A minibinder against a Bacteroidota HTH cro/C1-type domain-containing protein

A tyrosine on one of the target's helices stands out at this site, with leucine, valine and alanine side chains from the binder's first helix gathered against it. The target is an HTH cro/C1-type domain-containing protein from Bacteroidota, possibly just one domain of it, and the binder has 67 residues. All structures and outcomes here are model predictions, not laboratory measurements.

Target: MNWKVLKTEEDYNSASIRMMEIFHAEPNTPEGDELDLLIVLVKDYDEKHYHLPELDALDVIKYKMKERGMKAKDLEPIIGSKGHVSAILSGKREITLKMAQKLKDYFSIPAEVFLHSA

Starting binder: PSSLDQVAEIVEVAREAQRELVELLEESGRASPEEIERLRNQDPLEFISQRPGWYQVGRERRARRRR

Here is the predicted structure of the unmutated complex.
């Protein structure tokens, strides 16, 4: 296969599918070289054509809690006292870096969500 | 700014994109079962953050279902 700069959504989808099919390829093999190229091409297309909507970390945490049927009390073992949890969920206190790491790991939240939080 | 409903919308779009990619890989017959199962079980936000171009695929599939 001779890959070139991706120009259409169909090209992008095809490249993405192939990349996933060979994602296990070892470096310095023909498939590994193809994978390295596909990663570059897919990333180039993404940077030119897509930006995910910005997500607020607090909103993502609240969504994850609702999804799991969790209540504010269930966050106490993760981030601290009842007062801290209440203040964070109400927006009266910002999530600290330490709290963000614990919550990211617990909920499997993409790191990018926390990089945009002030 | 973001709202809980906005997050839910993005998650649903990501799930539709996830289903589409899994279906395409299954139809190809070349992806390993382990890779397919990993993708099927991946958290939707993790899935789409790694594959932002697939967000549009999810939007189109979801819009088709709503009609």
């Amino acid at each position: 296969m001779n890959w070139k700069v991706l120009k259409t959504e169909e090209d992008y989808n095809s490249a993405s599918i192939r990349m996933m099919e060979i994602f296990h390829a070892e470096p310095n093999t023909p498939e590994g070289d193809e994978l390295d190229l596909l990663i570059v091409l897919v990333k180039d297309y993404d940077e030119k054509h897509y930006h995910l909507p910005e997500l607020d970390a607090l909103d993502v945490i609240k969504y994850k809690m609702k999804e799991r049927g969790m209540k504010a009390k269930d966050l106490e073992p993760i981030i601290g006292s009842k007062g801290h949890v209440s203040a964070i969920l109400s927006g009266k206190r910002e999530i600290t870096l330490k709290m963000a790491q614990k919550l990211k790991d617990y909920f499997s939240i993409p790191a990018e969500v926390f990089l945009h939080s002030a | 700014p973001s709202s809980l409903d906005q997050v839910a919308e993005i998650v649903e779009v990501a799930r539709e994109a996830q289903r589409e990619l899994v279906e395409l890989l299954e139809e190809s017959g070349r992806a390993s079962p382990e890779e397919i199962e990993r993708l099927r079980n991946q958290d939707p936000l993790e899935f789409i953050s790694q594959r932002p171009g697939w967000y549009q695929v999810g939007r189109e599939r979801r819009a088709r279902r709503r009609r």

Each mutant is compared with the parent, the best design up to that point. Substitutions are always in the binder.

1. Leu24 to Gln changes a first-helix residue that rests on target Ile17. The modelled interface improves, and this mutant becomes the parent. Gln24 still touches Ile17, so the contacts offer no clear explanation; a polar tip may simply suit a partly exposed spot.

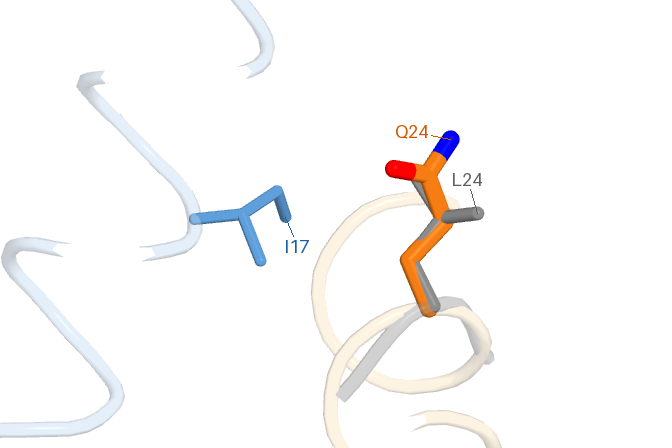
Leu24 to Gln beside target Ile17, with the old side chain gray, the new one orange and target residues blue. Each close-up shows one of several predicted models, with close polar atoms joined by dashes; the discussion ignores those that don't recur across predictions.

2. Arg30 to Ile replaces a loop residue that forms a salt bridge with target Glu21 but also lies near target Arg18. The substitution is expected to hurt. Ile30 reaches Glu21 without pairing with its charge, and the binder's Ser28 loses its hydrogen bond there too. The salt bridge apparently outweighs the nearby repulsion.

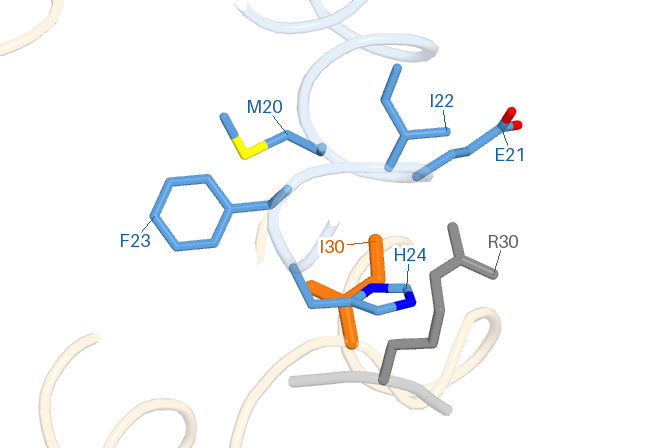
Arg30 to Ile, superposed, with target Met20 through His24.

3. Ala8 to Ser alters a contact with target Tyr63, while Arg51 to Glu reverses a loop charge that grazes target Tyr12, Met20 and Asp46. The modelled interface deteriorates. Ser8 stays on Tyr63, but Glu51 has no stable partner and the binder shifts. Repulsion from Asp46 is plausible, though either substitution could contribute.

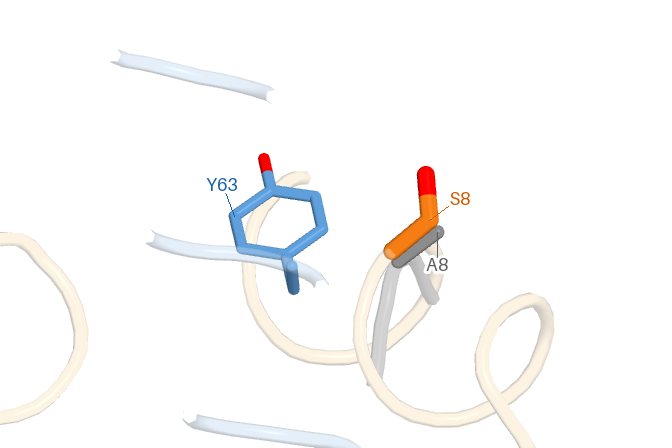
Ala8 to Ser, superposed, against target Tyr63.

4. Arg38 to Gln affects a second-helix position with no lasting target contact. It is predicted to be harmless but no real gain, so the parent stays. Gln38 is likewise unengaged, which probably explains the tolerance.

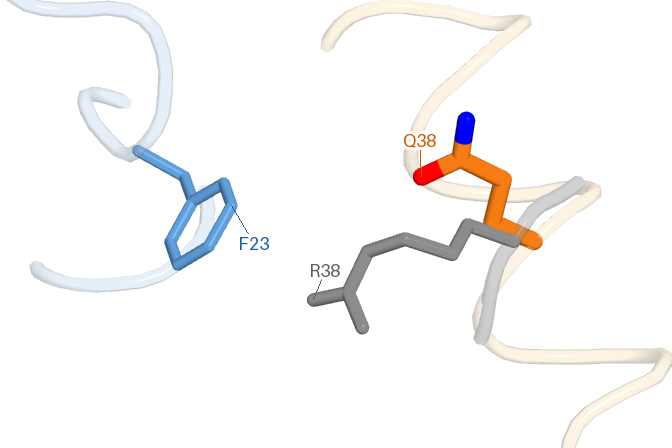
Arg38 to Gln, shown with target Phe23.

5. Val11 to Ile enlarges a first-helix side chain lying on target Tyr63. The modelled interface is essentially unchanged, and Val11 is kept. Isoleucine meets the same ring, and its extra carbon finds no new partner.

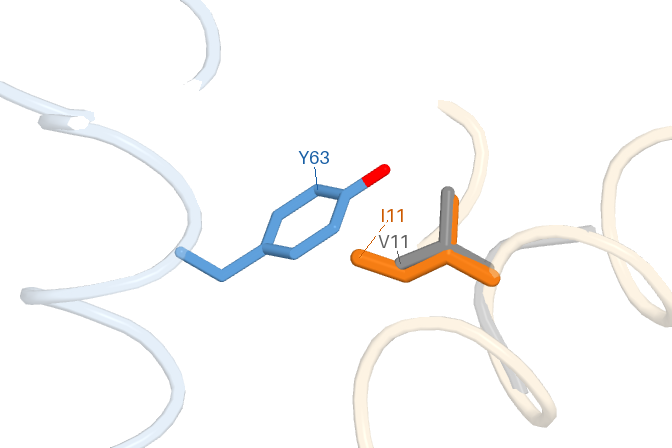
Val11 to Ile against target Tyr63.

6. Ser3 to Lys and Ala8 to Phe both fall in the first helix, where the serine brushes target Asp59 and the alanine meets target Tyr63. Together they are predicted to be harmful. Lys3 forms no salt bridge with Asp59, while Phe8 extends over Tyr63 to target Lys66. The ring may be too bulky here, but its effect cannot be separated from the lysine's.

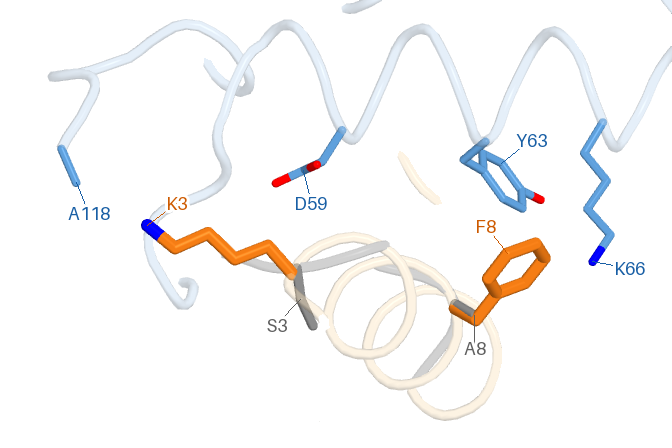
Ala8 to Phe and Ser3 to Lys, with target Asp59, Tyr63 and Lys66.

7. Leu4 to Met changes a contact with target Lys62 and Tyr63, and Ser49 to Tyr enlarges a third-helix residue touching target Pro110. This pair is expected to help, and both are carried forward. Met4 keeps the leucine's partners, whereas Tyr49 spreads across target Leu52, Pro110, Glu112 and Val113. Covering that largely nonpolar patch is a likely benefit, although Met4 may share the credit.

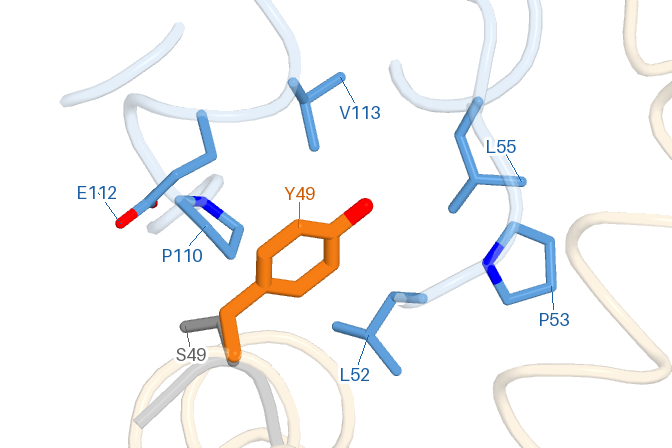
Ser49 to Tyr among target Leu52, Pro110, Glu112 and Val113.

8. Val57 to Arg puts a positive charge in the fourth helix, where valine leans on target Glu9. The modelled interface deteriorates. Arg57 lies against target Asn13 instead of pairing with Glu9, suggesting that a compact side chain fits this spot better.

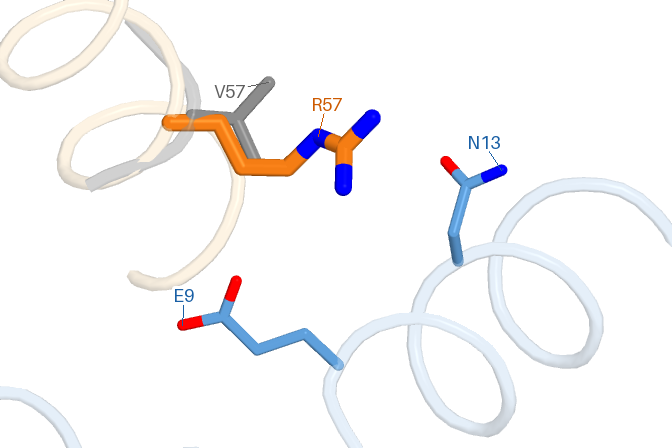
Val57 to Arg with target Glu9 and Asn13.

9. Arg51 to Glu now comes alone, at a position lightly touching target Tyr12 and Asp46. It is predicted to be very harmful. Glu51 finds no lasting contact, the binder shifts, and its Ser2 and Ile10 come off target Leu55. An acid near Asp46 probably disturbs the whole docking arrangement.

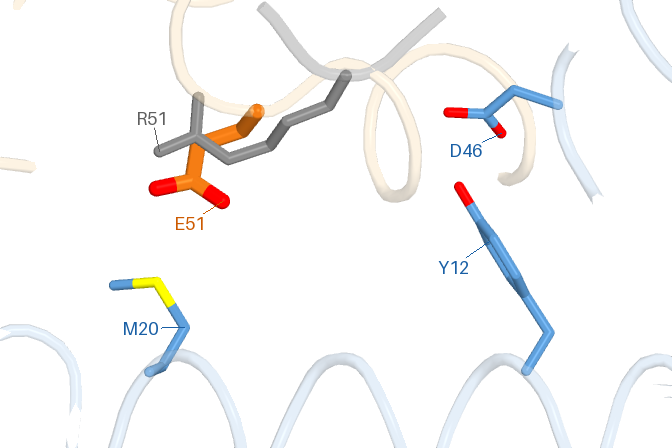
Arg51 to Glu near target Tyr12, Met20 and Asp46.

10. Arg51 to Met removes that same arginine, and Glu60 to Gly removes a fourth-helix acid close to target Glu9. The predicted effect is neutral, and neither is retained. Met51 settles on target Met19, while Gly60 has no steady partner. Position 51 seems to need the absence of an acid more than a positive charge, unless relief of the Glu9 repulsion masks a cost.

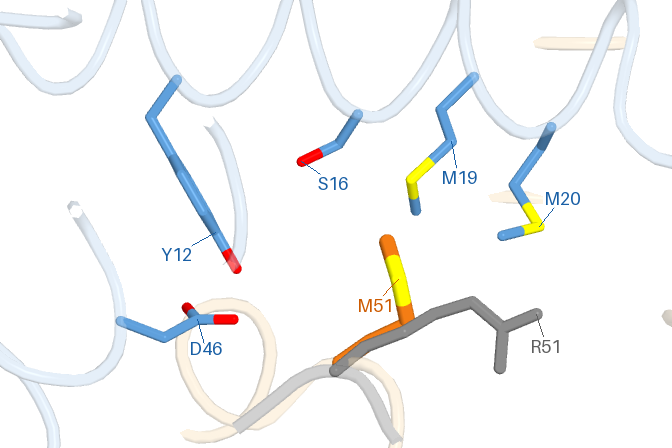
Arg51 to Met with target Tyr12, Ser16, Met19, Met20 and Asp46.

11. Pro52 to Arg replaces the start of the fourth helix, which sits on target Asp46, Tyr50 and Leu52; Val57 to Leu lengthens the contact with target Glu9. The combination is expected to hurt. Arg52 keeps the proline's partners, but Leu57 loses Glu9, and the binder's Trp54 gives up contacts with target Tyr12, Asn13 and Ser16. Either substitution might unsettle this helix.

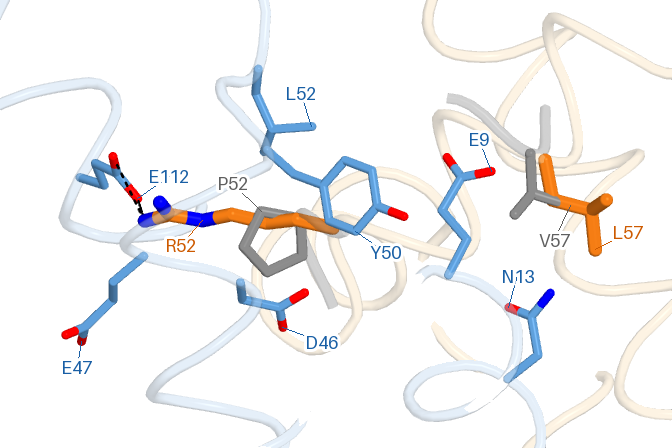
Pro52 to Arg and Val57 to Leu, with target Glu9, Asn13, Asp46, Tyr50 and Leu52.

12. Tyr49 to Arg exchanges the ring covering target Leu52, Pro110, Glu112 and Val113 for a flexible cation. The modelled interface deteriorates sharply. Arg49 holds on to Pro110 and Glu112, without a salt bridge, and abandons Leu52 and Val113. Nonpolar coverage appears to matter more here than an opposite charge.

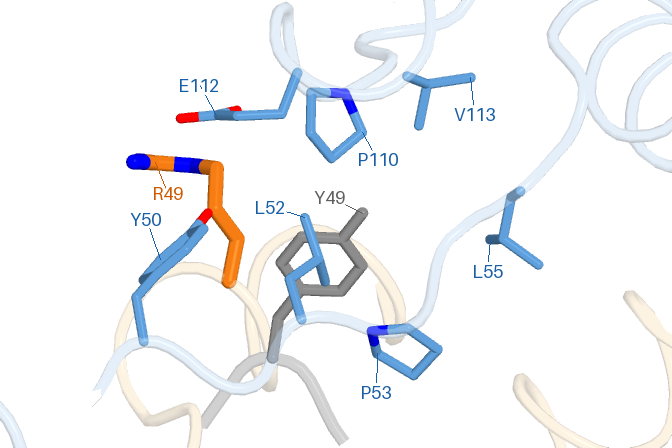
Tyr49 to Arg among target Leu52, Pro110, Glu112 and Val113.

13. Leu21 to Gln makes a first-helix residue at the edge of target Ile17 polar, and Glu46 to Asp shortens a third-helix contact with target Ser108. A large deterioration is predicted. Gln21 only skims target Ser16 and Met20, and the binder's Asp46 leaves Ser108, grazing target Pro110. Lost reach or weaker packing within the binder could be responsible.

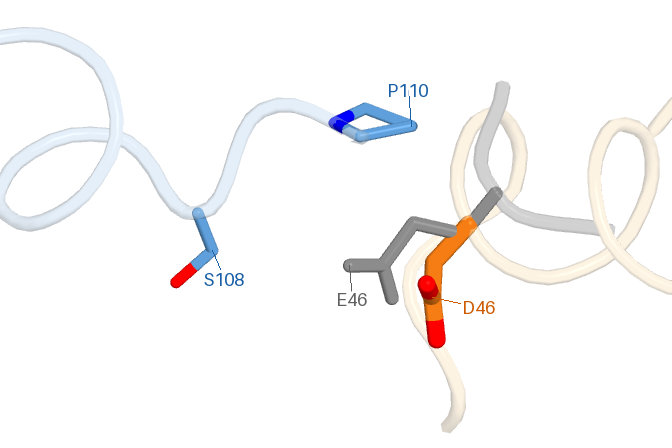
Glu46 to Asp with target Ser108 and Pro110.

14. Ile48 to Phe and Tyr55 to Phe involve third- and fourth-helix residues that both rest on target Leu52, the tyrosine also on target Pro53. They are expected to hurt badly. Phe48 extends to Pro53, while Phe55 retains only a glancing touch on Leu52. The new ring may crowd its neighbour, or the missing hydroxyl may matter.

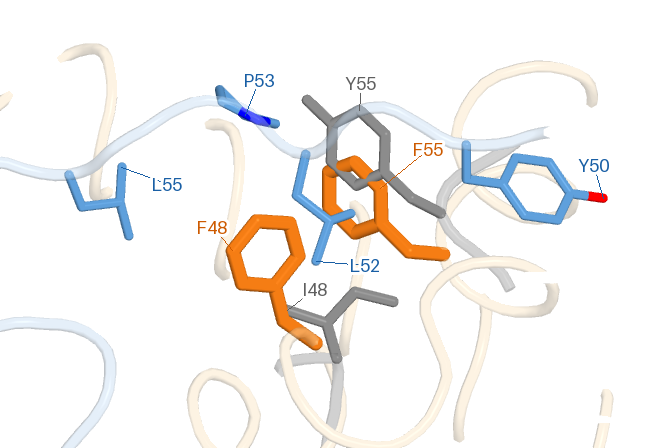
Ile48 to Phe and Tyr55 to Phe, with target Tyr50, Leu52, Pro53 and Leu55.

15. Glu60 to Tyr swaps the acid near target Glu9 for an aromatic ring. This is predicted to be harmful. Tyr60 lands on target Ser16 and Met20 in a shifted complex, where the binder's Gln24 and Leu25 leave target Ile17, and Leu25 also leaves Met20. Since glycine was tolerated alongside Met51, bulk is a likelier problem than loss of the acid.

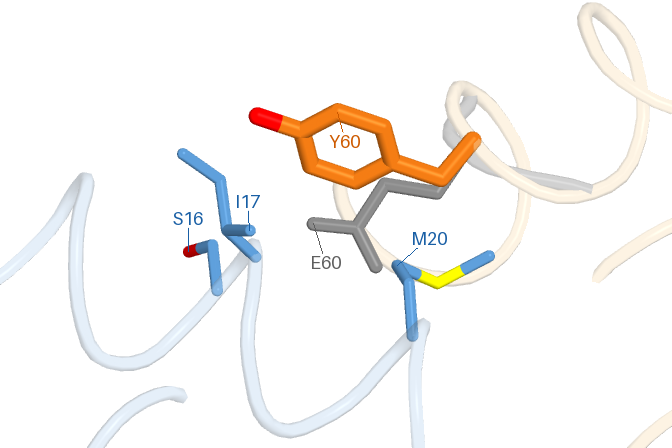
Glu60 to Tyr, superposed, with target Ser16, Ile17 and Met20.

16. Leu25 to Glu charges a first-helix residue lying on target Ile17 and Met20, and Arg38 to Asn changes a position without a stable partner. The modelled interface deteriorates. Neither new residue holds a contact, the binder moves, and its Ser28 loses the hydrogen bond to target Glu21. Position 38 accepted glutamine, so suspicion falls on the acid facing a hydrophobic patch.

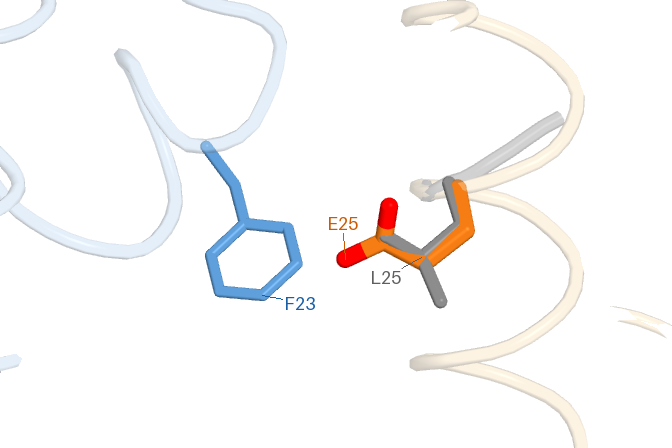
Leu25 to Glu, superposed, with target Phe23.

17. Ile10 to Thr trims a first-helix contact with target Pro53 and Leu55, while Glu35 to Met replaces a second-helix residue that touches target Phe23 and hydrogen-bonds to target His24. The pair is predicted to be helpful, and both are kept. Thr10 preserves its contacts, and Met35 trades the hydrogen bond for packing across target Met20 and Phe23. The binder's Ser3 also takes over from Ser2 in bonding to target Asp59. Methionine plausibly suits its greasy surroundings, but neither substitution is tested alone.

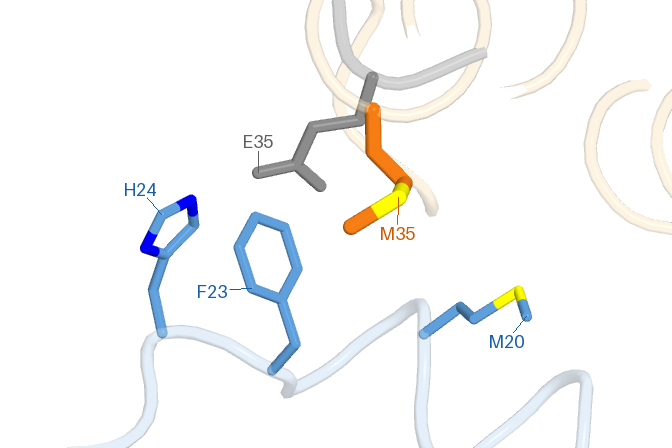
Glu35 to Met with target Met20, Phe23 and His24.

This last mutant is the best overall, carrying Met4, Thr10, Gln24, Met35 and Tyr49. Its interface is modelled with confidence and is predicted to be far better than the starting one.

Final binder: PSSMDQVAETVEVAREAQRELVEQLEESGRASPEMIERLRNQDPLEFIYQRPGWYQVGRERRARRRR

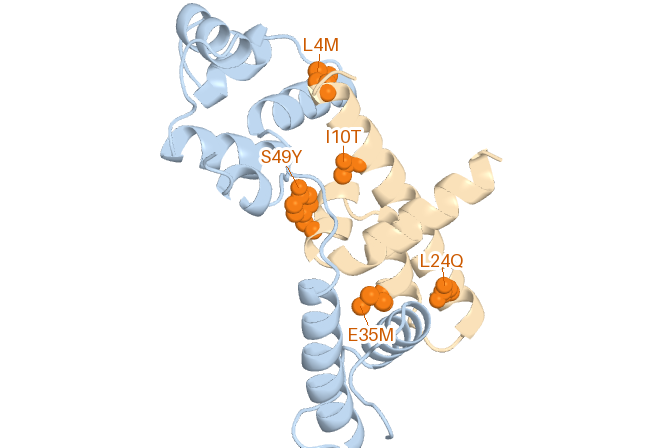
The final complex, with the target pale blue, the binder pale orange and the substituted side chains as orange spheres.

The predictions favor covering the target's nonpolar patches with closely fitting side chains. Target Leu52, Pro110 and Val113 suit an aromatic residue at binder position 49, with Ile48, Pro52 and Tyr55 also surrounding Leu52. Target Ile17, Met20 and Phe23 suit flexible hydrophobes such as binder Leu25 and Met35, with Gln24 alongside. Target Tyr63 is served by the binder's compact Val7, Ala8 and Val11, and enlarging them shows no advantage.

Among polar contacts, the models favor keeping binder Arg30 paired with target Glu21; binder Trp54 also hydrogen-bonds to target Ser16 in the final complex. They disfavor an acid at binder position 51 and probably at 25, arginine at 49 or 57, and tyrosine at 60. Placing a positive charge near a target acid is not enough when it costs a well-fitted contact.